Reading an antibody interface with a winged helix-turn-helix regulator

The target, from a bacterial winged helix-turn-helix transcriptional regulator: MLDRLFGNRTASRVLLYLRRYGEGYPSGIASTFGLGLRSVQLQLEKLEAEGIIASRMKGRTRVFSWNPSWPLLDELKGLLDRAFDYMDPEEIEKHYMQRTRPRRRGKPVDDQR

The starting antibody Fv: VH: EVQLVQSGAEVKKPGASVKVSCKASGYTFTLLSMHWVRQAPGQGLEWMGRIYPSTGTTNYAQKFQGRVTMTRDTSISTAYMELSRLRSDDTAVYYCARNLFLYWGQGTLVTVSS VL: QSVLTQPPSVSEAPRQRVTISCSGSSSFSSKAEIHWYQQLPGKAPKLLIYYNNKRPAGVSDRFSGSKSGTSASLAISGLQSEDEADYYCAAHDSSLDVEVFGGGTKLTVL

Computed backbone of the complex, before any changes:
Amino acid sequence: MLDRLFGNRTASRVLLYLRRYGEGYPSGIASTFGLGLRSVQLQLEKLEAEGIIASRMKGRTRVFSWNPSWPLLDELKGLLDRAFDYMDPEEIEKHYMQRTRPRRRGKPVDDQR
Amino acid sequence: EVQLVQSGAEVKKPGASVKVSCKASGYTFTLLSMHWVRQAPGQGLEWMGRIYPSTGTTNYAQKFQGRVTMTRDTSISTAYMELSRLRSDDTAVYYCARNLFLYWGQGTLVTVSS
Amino acid sequence: QSVLTQPPSVSEAPRQRVTISCSGSSSFSSKAEIHWYQQLPGKAPKLLIYYNNKRPAGVSDRFSGSKSGTSASLAISGLQSEDEADYYCAAHDSSLDVEVFGGGTKLTVL
């Protein structure tokens, strides 16, 4: 569904990953989907150049997250939320589900906001 | 191990309201929409509406517009359905179900009788 | 409002094959992806088939779904007594942004 709208499957998966987990680094995203690292890096760089996401260094790792100043961010998040509702349940379970037992919330990636 | 656990059965009089809760666990509550479906005794499934927990955005079946309110509390991963101005034909089992209705709560019997 | 029509009941002998139909108006049913649910007596419904013909993990391959034009079918092969249940089709109505359930079909295994 979103692949053609955003130009390719890697772009769609990067956006959905960031919506699900709040942030990501290139190799973590690549391994989650079995994608080429360079392909993921290129999509992250493109999204950052457009101001949709921003990066910071966490040690030696470049971590990407949403840019809260991007003016259409809420609308994009809403679109991604609707896209999850149409996603194959097996895809959701395979790539977008954290298997978590009940415990106190810490400061993980975006989990309930 | 996705689980949807609903509040217990309720007995109400006509004209009252009922609020049923649905606590989700085993997945990220804000990821997928939550639906409410009811089933009157001996009848089929009737969709009431859905909520997107991330934004609180709702859509209701026309039959229930004006009487149903769906809300959520993301801090405790819980969805709510409130039905007002109850009448006897609102007697039913009320289910919450996650999108595609892949996971269902156990159901909550609401009995409306004078 | 969109409607999905199912036969009220079907019956068939053990080990045989039965189909349950689901149809709607051409403007709705031709575009909609059909899902199928089993409801055993006293239980919540369980998803059997989604997007016309896909089975979730844990659902026997005795259950299959198909769709042609405005008509969808659930097929159950090798009927067993535990298949006695109510079966519902469902679809999303994109014009109204609502979900629609069929009226349900009671399956009896004789």

The site is largely helical, running from Asp81 to Met97 of the target, with Arg19 and Arg20 nearby. It mixes charged residues such as Arg82, Asp85 and Asp88 with nonpolar ones such as Phe84, Pro89 and Ile92. All structures and binding effects here are computed, not measured.

Numbering is sequential along each chain. Antibody residues are marked heavy-chain or light-chain, and unmarked ones belong to the target. The parent is the best design so far.

1. Where does heavy-chain Tyr52His stand relative to the starting design? Ahead, in predicted binding. This CDR-H2 tyrosine lies against Arg82 and Asp85 and hydrogen-bonds to both, whereas the smaller histidine rests on Asp81. Light-chain His92 gains packing with Tyr86, and heavy-chain Leu102 leaves Pro89. The contacts do not readily explain why giving up those bonds helps. This mutant becomes the parent.

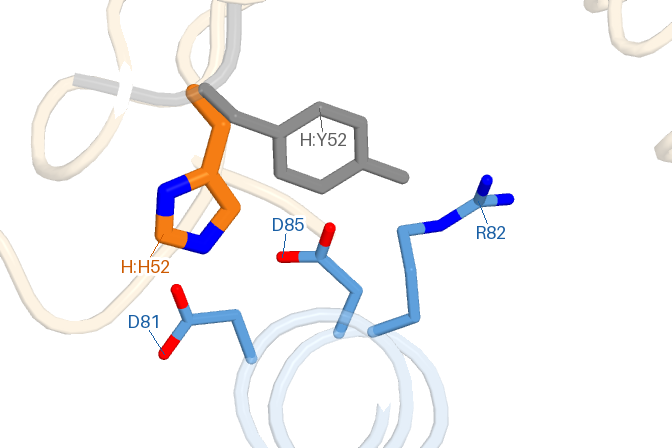
Heavy-chain Tyr52His, with the old side chain gray, the new one orange, and target Asp81, Arg82 and Asp85 blue. Dashes in these pictures mark polar contacts in a single prediction; some don't hold up in repeat predictions, and the text doesn't count them.

2. Do heavy-chain Leu32Tyr, Arg50Lys and Leu100His give the target a stronger partner? No, a weaker one is predicted. The CDR-H1 tyrosine keeps the leucine's contact with Ile92 but loses Phe84, and the CDR-H2 lysine only grazes Tyr86. The CDR-H3 histidine adds hydrogen bonds to the backbone of Asp85 and Met87. However, the antibody shifts and CDR-H1 loses contacts with Arg20 and Met97, which may outweigh the new bonds.

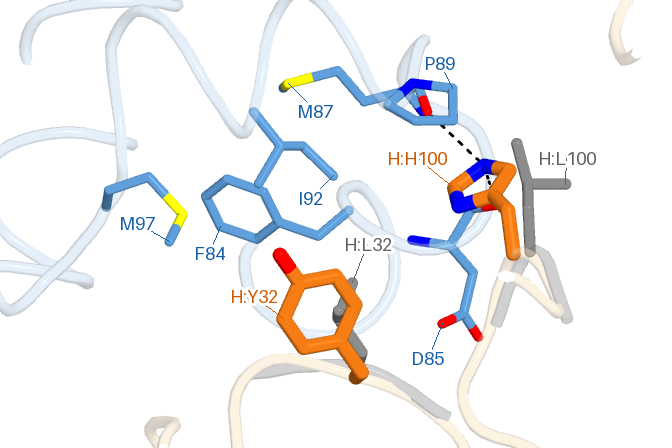
Heavy-chain Leu100His and Leu32Tyr near Phe84, Asp85, Met87 and Ile92, with the old binder laid onto the new pose.

3. Does the mutant with heavy-chain Leu31Asp and Arg98Trp gain or lose affinity? It is predicted to lose it. The CDR-H1 leucine touches Arg20, Phe84, Ile92 and Met97, while the aspartate keeps only Arg20, through a salt bridge. The tryptophan in CDR-H3 settles against Met97, but the pose moves and heavy-chain Asn99 leaves Asp85 for Pro89 and Ile92. One ion pair may be poor payment for lost nonpolar contact.

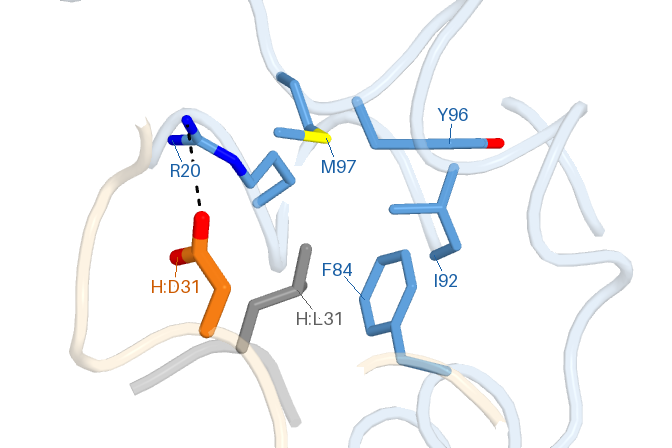
Heavy-chain Leu31Asp beside Arg20, Phe84, Ile92 and Met97.

4. Is heavy-chain Thr28Tyr beneficial, detrimental or neutral? Neutral, by prediction. The tyrosine still leans on Arg20 but lacks the threonine's hydrogen bond to it, so that bond seems dispensable at this CDR-H1 position. The parent stays.

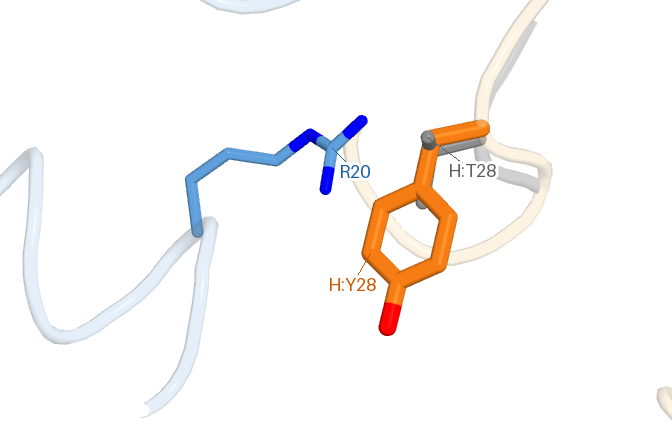
Heavy-chain Thr28Tyr next to Arg20.

5. What do heavy-chain Arg50Glu and Leu100Tyr do to the modelled complex? They weaken it greatly. The glutamate replaces a like-charge encounter with Arg82 by a salt bridge, but now sits near the equally negative Asp85. The tyrosine keeps Pro89 and hydrogen-bonds to the backbone from Asp85 to Met87. The contacts look richer and leave the size of the loss unexplained, though repulsion or crowding may contribute.

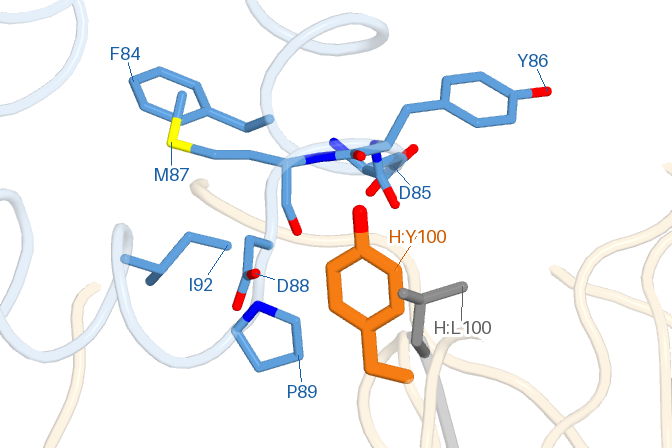
Heavy-chain Leu100Tyr among Asp85, Tyr86, Met87 and Pro89.

6. Where do heavy-chain Thr28Glu, Leu32Asp and Asn99Leu place the design? Ahead of the parent, as computed. The glutamate lies along Arg20 without the old hydrogen bond. The aspartate keeps Phe84, loses Ile92 and brings its charge close to Asp85. In CDR-H3, the leucine trades the asparagine's bond to the Asp85 backbone for contact with Pro89 and Ile92. Covering that nonpolar patch plausibly helps, though no substitution is isolated. All three carry forward.

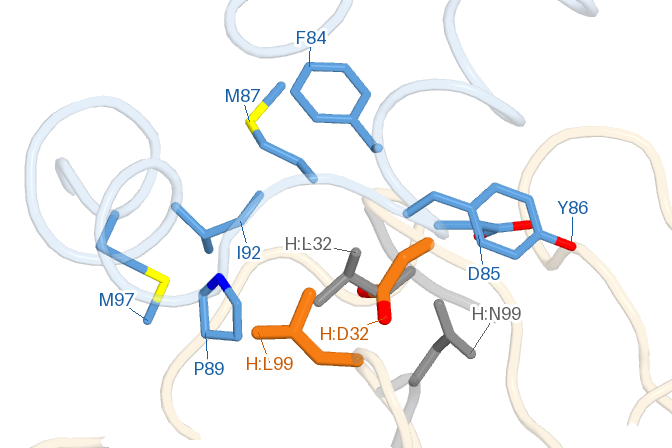
Heavy-chain Asn99Leu and Leu32Asp near Phe84, Asp85, Pro89 and Ile92.

7. Does light-chain His92Tyr make a stronger partner? No, the prediction is an equivalent one. Both rings sit against Tyr86 from CDR-L3, and the hydrogen bond moves from Tyr86 to Arg82. It looks like an even exchange, and the histidine stays.

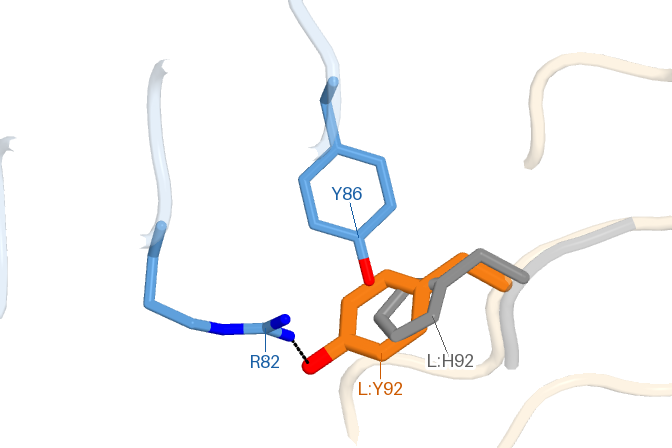
Light-chain His92Tyr with Arg82 and Tyr86.

8. Is affinity gained or lost with heavy-chain Leu31Asp and light-chain Tyr50Val? Much is lost, in the model. The aspartate abandons Phe84 and Ile92 for a salt bridge with Arg9. The framework tyrosine's hydrogen bond to Asp88 and contact with Pro89 disappear, and the valine merely brushes Arg20. The antibody binds in a different pose, suggesting that one or both original residues anchor it.

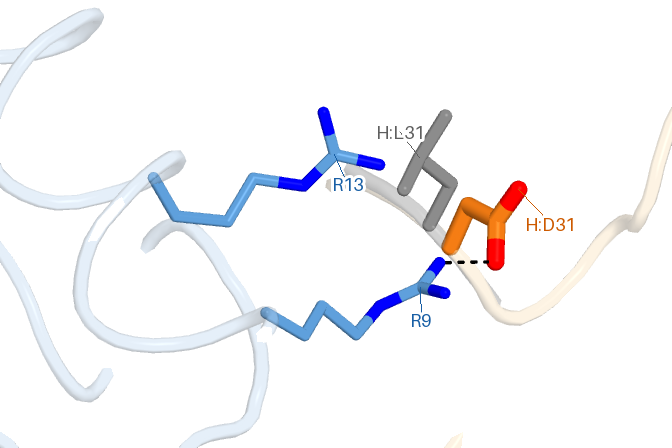
Heavy-chain Leu31Asp near Arg9 and Arg13, with the old binder laid onto the new pose.

9. Are heavy-chain Arg50Tyr and Leu99Phe with light-chain Asp97Trp beneficial, detrimental or neutral? Strongly detrimental, by prediction. Aromatic rings replace the arginine near Arg82, the leucine on Pro89 and Ile92, and the CDR-L3 aspartate that pairs with Arg82. The mutant cannot be placed reliably, so its contacts are unknown, and excess bulk or the lost ion pair are only guesses.

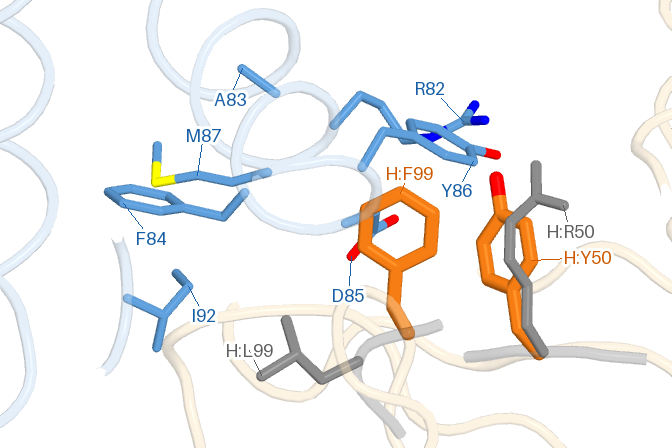
Heavy-chain Leu99Phe and Arg50Tyr near Arg82, Asp85 and Ile92, with the mutant laid onto the earlier design's pose.

10. What does heavy-chain Leu31Val do to the strength of the complex? It is expected to weaken it. The valine still reaches Phe84 and Ile92 and adds Arg20, so no missing partner explains the result. Perhaps its shorter, branched shape fits this surface less well than leucine does.

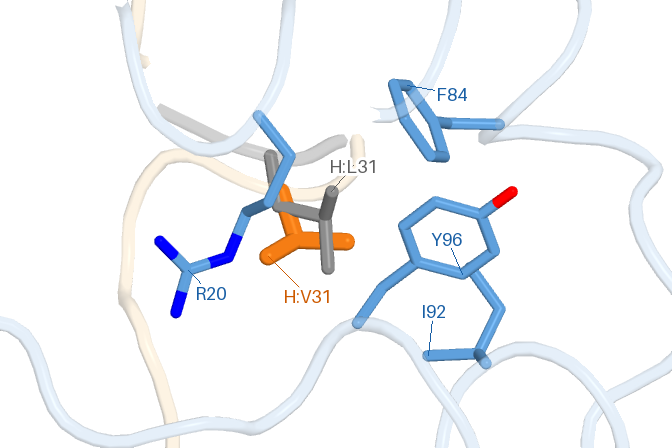
Heavy-chain Leu31Val with Arg20, Phe84 and Ile92.

11. Where does the mutant with heavy-chain Ser54Gly and Leu99Ile and light-chain Tyr50His stand? Behind the parent in predicted binding. Glycine removes the CDR-H2 serine's hydrogen bonds to Arg19 and Asp81, and histidine keeps Pro89 but loses Asp88. Isoleucine retains Pro89 and Ile92 and adds Met97, while heavy-chain Leu31 slips off Ile92. Any of these changes could contribute.

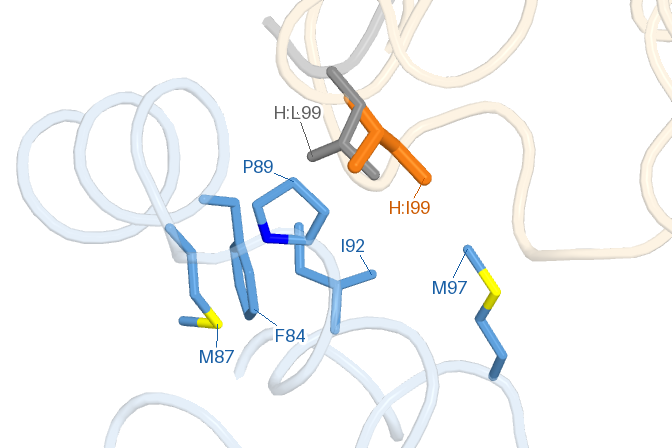
Heavy-chain Leu99Ile near Pro89, Ile92 and Met97.

12. Do heavy-chain Tyr103Asn and light-chain Arg55Val and Asp97Glu yield a stronger partner? No, a far weaker one is predicted. In the parent, the CDR-H3 tyrosine hydrogen-bonds to Glu93, the CDR-L2 arginine skims Glu90, and the aspartate pairs with Arg82. No trustworthy arrangement emerges for the mutant, so we cannot tell whether the longer glutamate preserves that salt bridge.

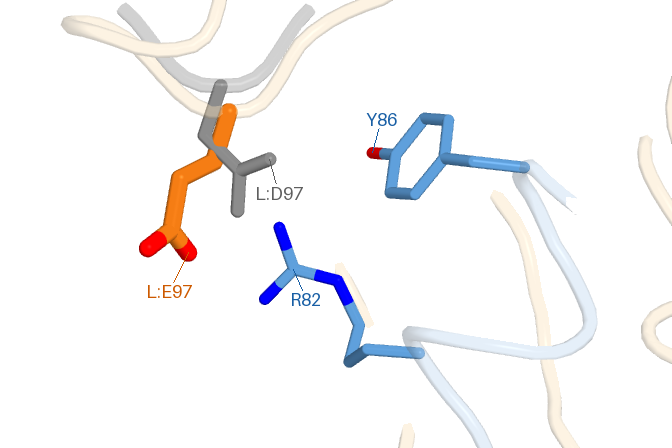
Light-chain Asp97Glu near Arg82 and Tyr86.

13. Do heavy-chain Arg50Lys and Leu102Phe with light-chain Asp97Ser gain or lose affinity? They lose a great deal, as computed. The lysine hydrogen-bonds to Tyr86, and the CDR-H3 phenylalanine touches Pro89 as the leucine does. The serine makes no lasting contact, leaving Arg82 without its salt bridge. That is a plausible cause, although the other substitutions may share the blame.

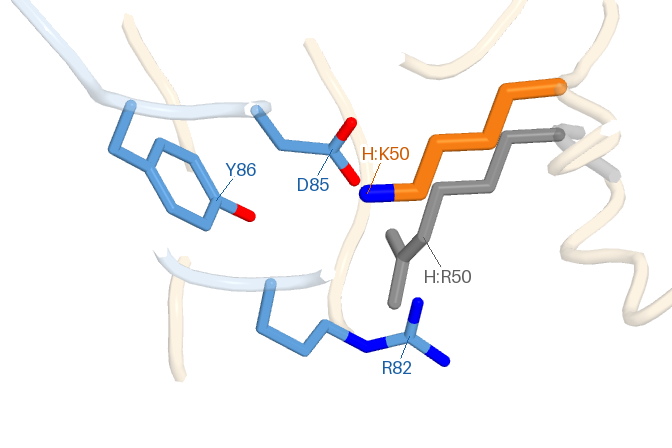
Heavy-chain Arg50Lys with Arg82, Asp85 and Tyr86.

14. Are heavy-chain Asp32Leu and Leu100Gly with light-chain Tyr51Arg beneficial, detrimental or neutral? Markedly detrimental, in the model. The restored leucine regains Ile92, but glycine gives up both Tyr86 and Pro89. In CDR-L2, arginine exchanges a hydrogen bond to the Tyr86 backbone for a salt bridge with Asp88, while light-chain Tyr50 loses its own bond to Asp88. The new ion pair apparently cannot offset these losses.

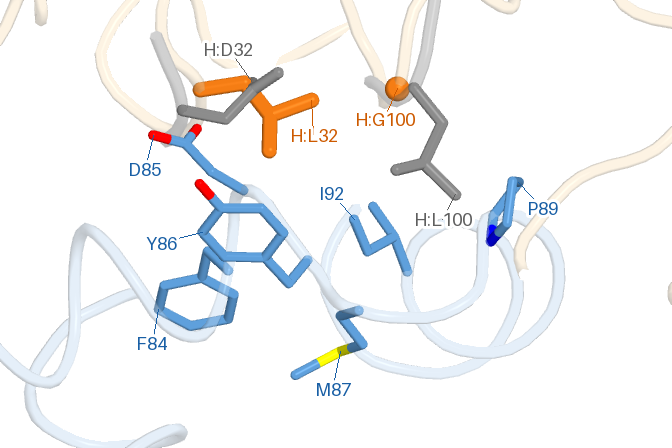
Heavy-chain Asp32Leu and Leu100Gly near Phe84, Tyr86, Pro89 and Ile92.

15. What do heavy-chain Asp32Leu, His52Tyr and Thr57Asp do to the complex? They are predicted to weaken it. The leucine keeps Phe84 without a charge near Asp85, the tyrosine recovers its bonds to Arg82 and Asp85, and the CDR-H2 aspartate, like the threonine, makes no stable contact. Heavy-chain Leu31 loses Ile92 and heavy-chain Leu102 loses Pro89. The result agrees with the first mutant's preference for histidine, without isolating it.

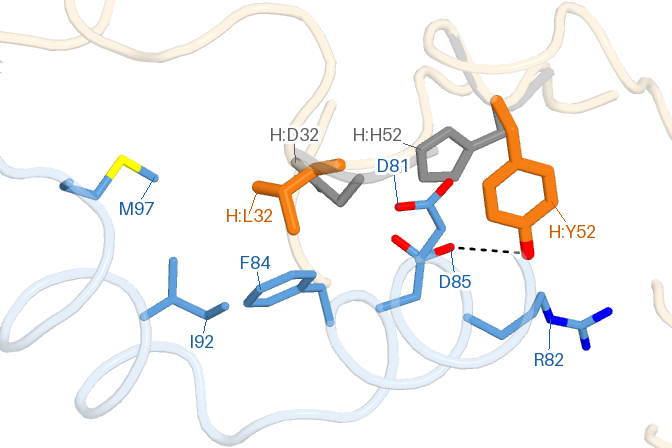
Heavy-chain His52Tyr and Asp32Leu near Asp81, Arg82, Phe84 and Asp85.

16. Where do heavy-chain Asp32Asn and Met34Ile leave the design? Ahead of the parent, by prediction. The neutral asparagine removes the negative charge beside Asp85 and hydrogen-bonds to the Phe84 backbone, although heavy-chain Ser54 loses its bond to Asp81. Neither methionine nor isoleucine steadily touches the target. The amide offers the more visible explanation, but an indirect effect of isoleucine on CDR-H1 remains possible. Both carry forward.

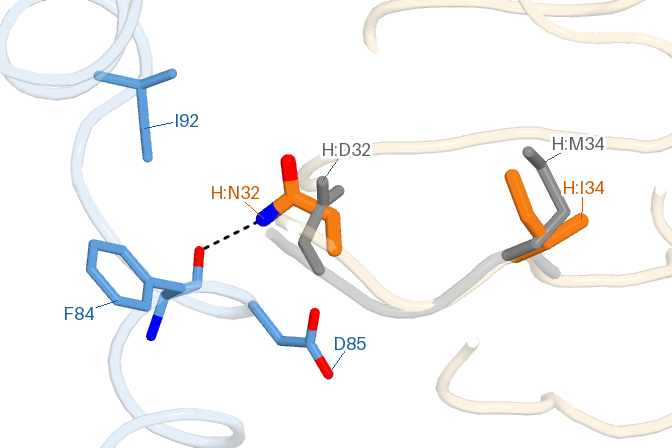
Heavy-chain Asp32Asn and Met34Ile with Phe84, Asp85 and Ile92.

17. Does light-chain Tyr51Val give the target a stronger partner? No, a weaker one is expected. Valine has neither the reach nor the hydroxyl to bond with the Tyr86 backbone, and it finds no other steady partner. Since this substitution stands alone, it directly supports keeping the tyrosine.

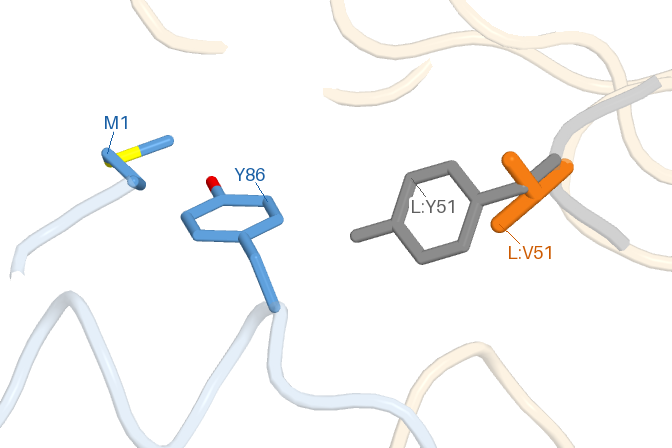
Light-chain Tyr51Val with Met1 and Tyr86.

18. Is affinity gained or lost with heavy-chain Leu31Phe, Asn32Trp and Arg98Glu? The predicted loss is large. Phenylalanine keeps Phe84 but trades Ile92 for Arg20 and Tyr96. Tryptophan takes up Ile92 and forfeits the bond to the Phe84 backbone, while glutamate loses the arginine's faint contacts with Ile92 and Met97. Two large neighboring rings may crowd CDR-H1.

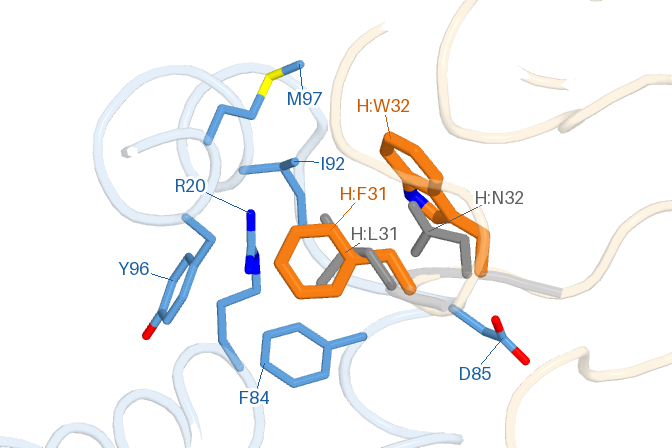
Heavy-chain Leu31Phe and Asn32Trp near Arg20, Phe84, Ile92 and Tyr96.

The best design is mutant 16, predicted to bind far better than the start, with a confidently modelled interface. It carries heavy-chain Thr28Glu, Leu32Asn, Met34Ile, Tyr52His and Asn99Leu, and an unchanged light chain.

Its sequence: VH: EVQLVQSGAEVKKPGASVKVSCKASGYEFTLNSIHWVRQAPGQGLEWMGRIHPSTGTTNYAQKFQGRVTMTRDTSISTAYMELSRLRSDDTAVYYCARLLFLYWGQGTLVTVSS VL: QSVLTQPPSVSEAPRQRVTISCSGSSSFSSKAEIHWYQQLPGKAPKLLIYYNNKRPAGVSDRFSGSKSGTSASLAISGLQSEDEADYYCAAHDSSLDVEVFGGGTKLTVL

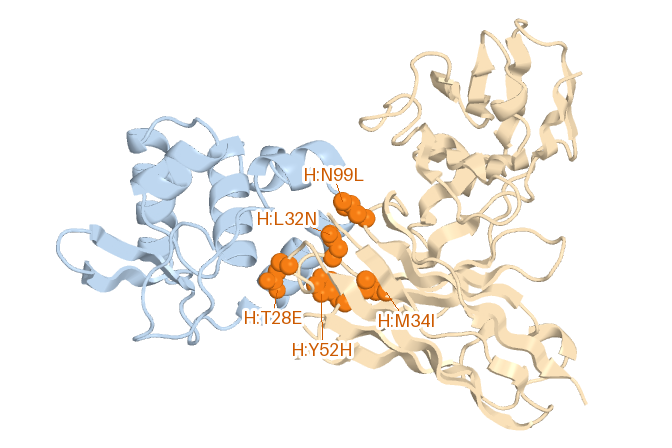
The whole final complex, with the target pale blue, the binder pale orange, and side chains that differ from the start as orange spheres.

So what does this target want? The predictions favor medium-sized nonpolar side chains over Phe84, Pro89 and Ile92, supplied by heavy-chain Leu31, Leu99, Leu100 and Leu102. Beside the acidic stretch they favor neutral polar groups: heavy-chain Asn32 at the Phe84 backbone, heavy-chain Ser33 at Asp85 and heavy-chain His52 at Asp81. They also favor keeping light-chain Tyr50 and Lys54 at Asp88, light-chain Tyr51 at the Tyr86 backbone and light-chain Asp97 at Arg82. Heavy-chain position 28 and light-chain position 92 tolerate some variation.

Single substitutions support heavy-chain Leu31 and His52 and light-chain Tyr51; the other preferences rest on combined changes or modelled contacts. The predictions discourage shortening or charging heavy-chain Leu31 and adding large rings at heavy-chain positions 31, 32, 99 and 100. Every mutant that replaces heavy-chain Arg50 also fares worse, despite that arginine's awkward charge. Above all, they discourage trading a fitted nonpolar contact for a salt bridge simply because one can be made.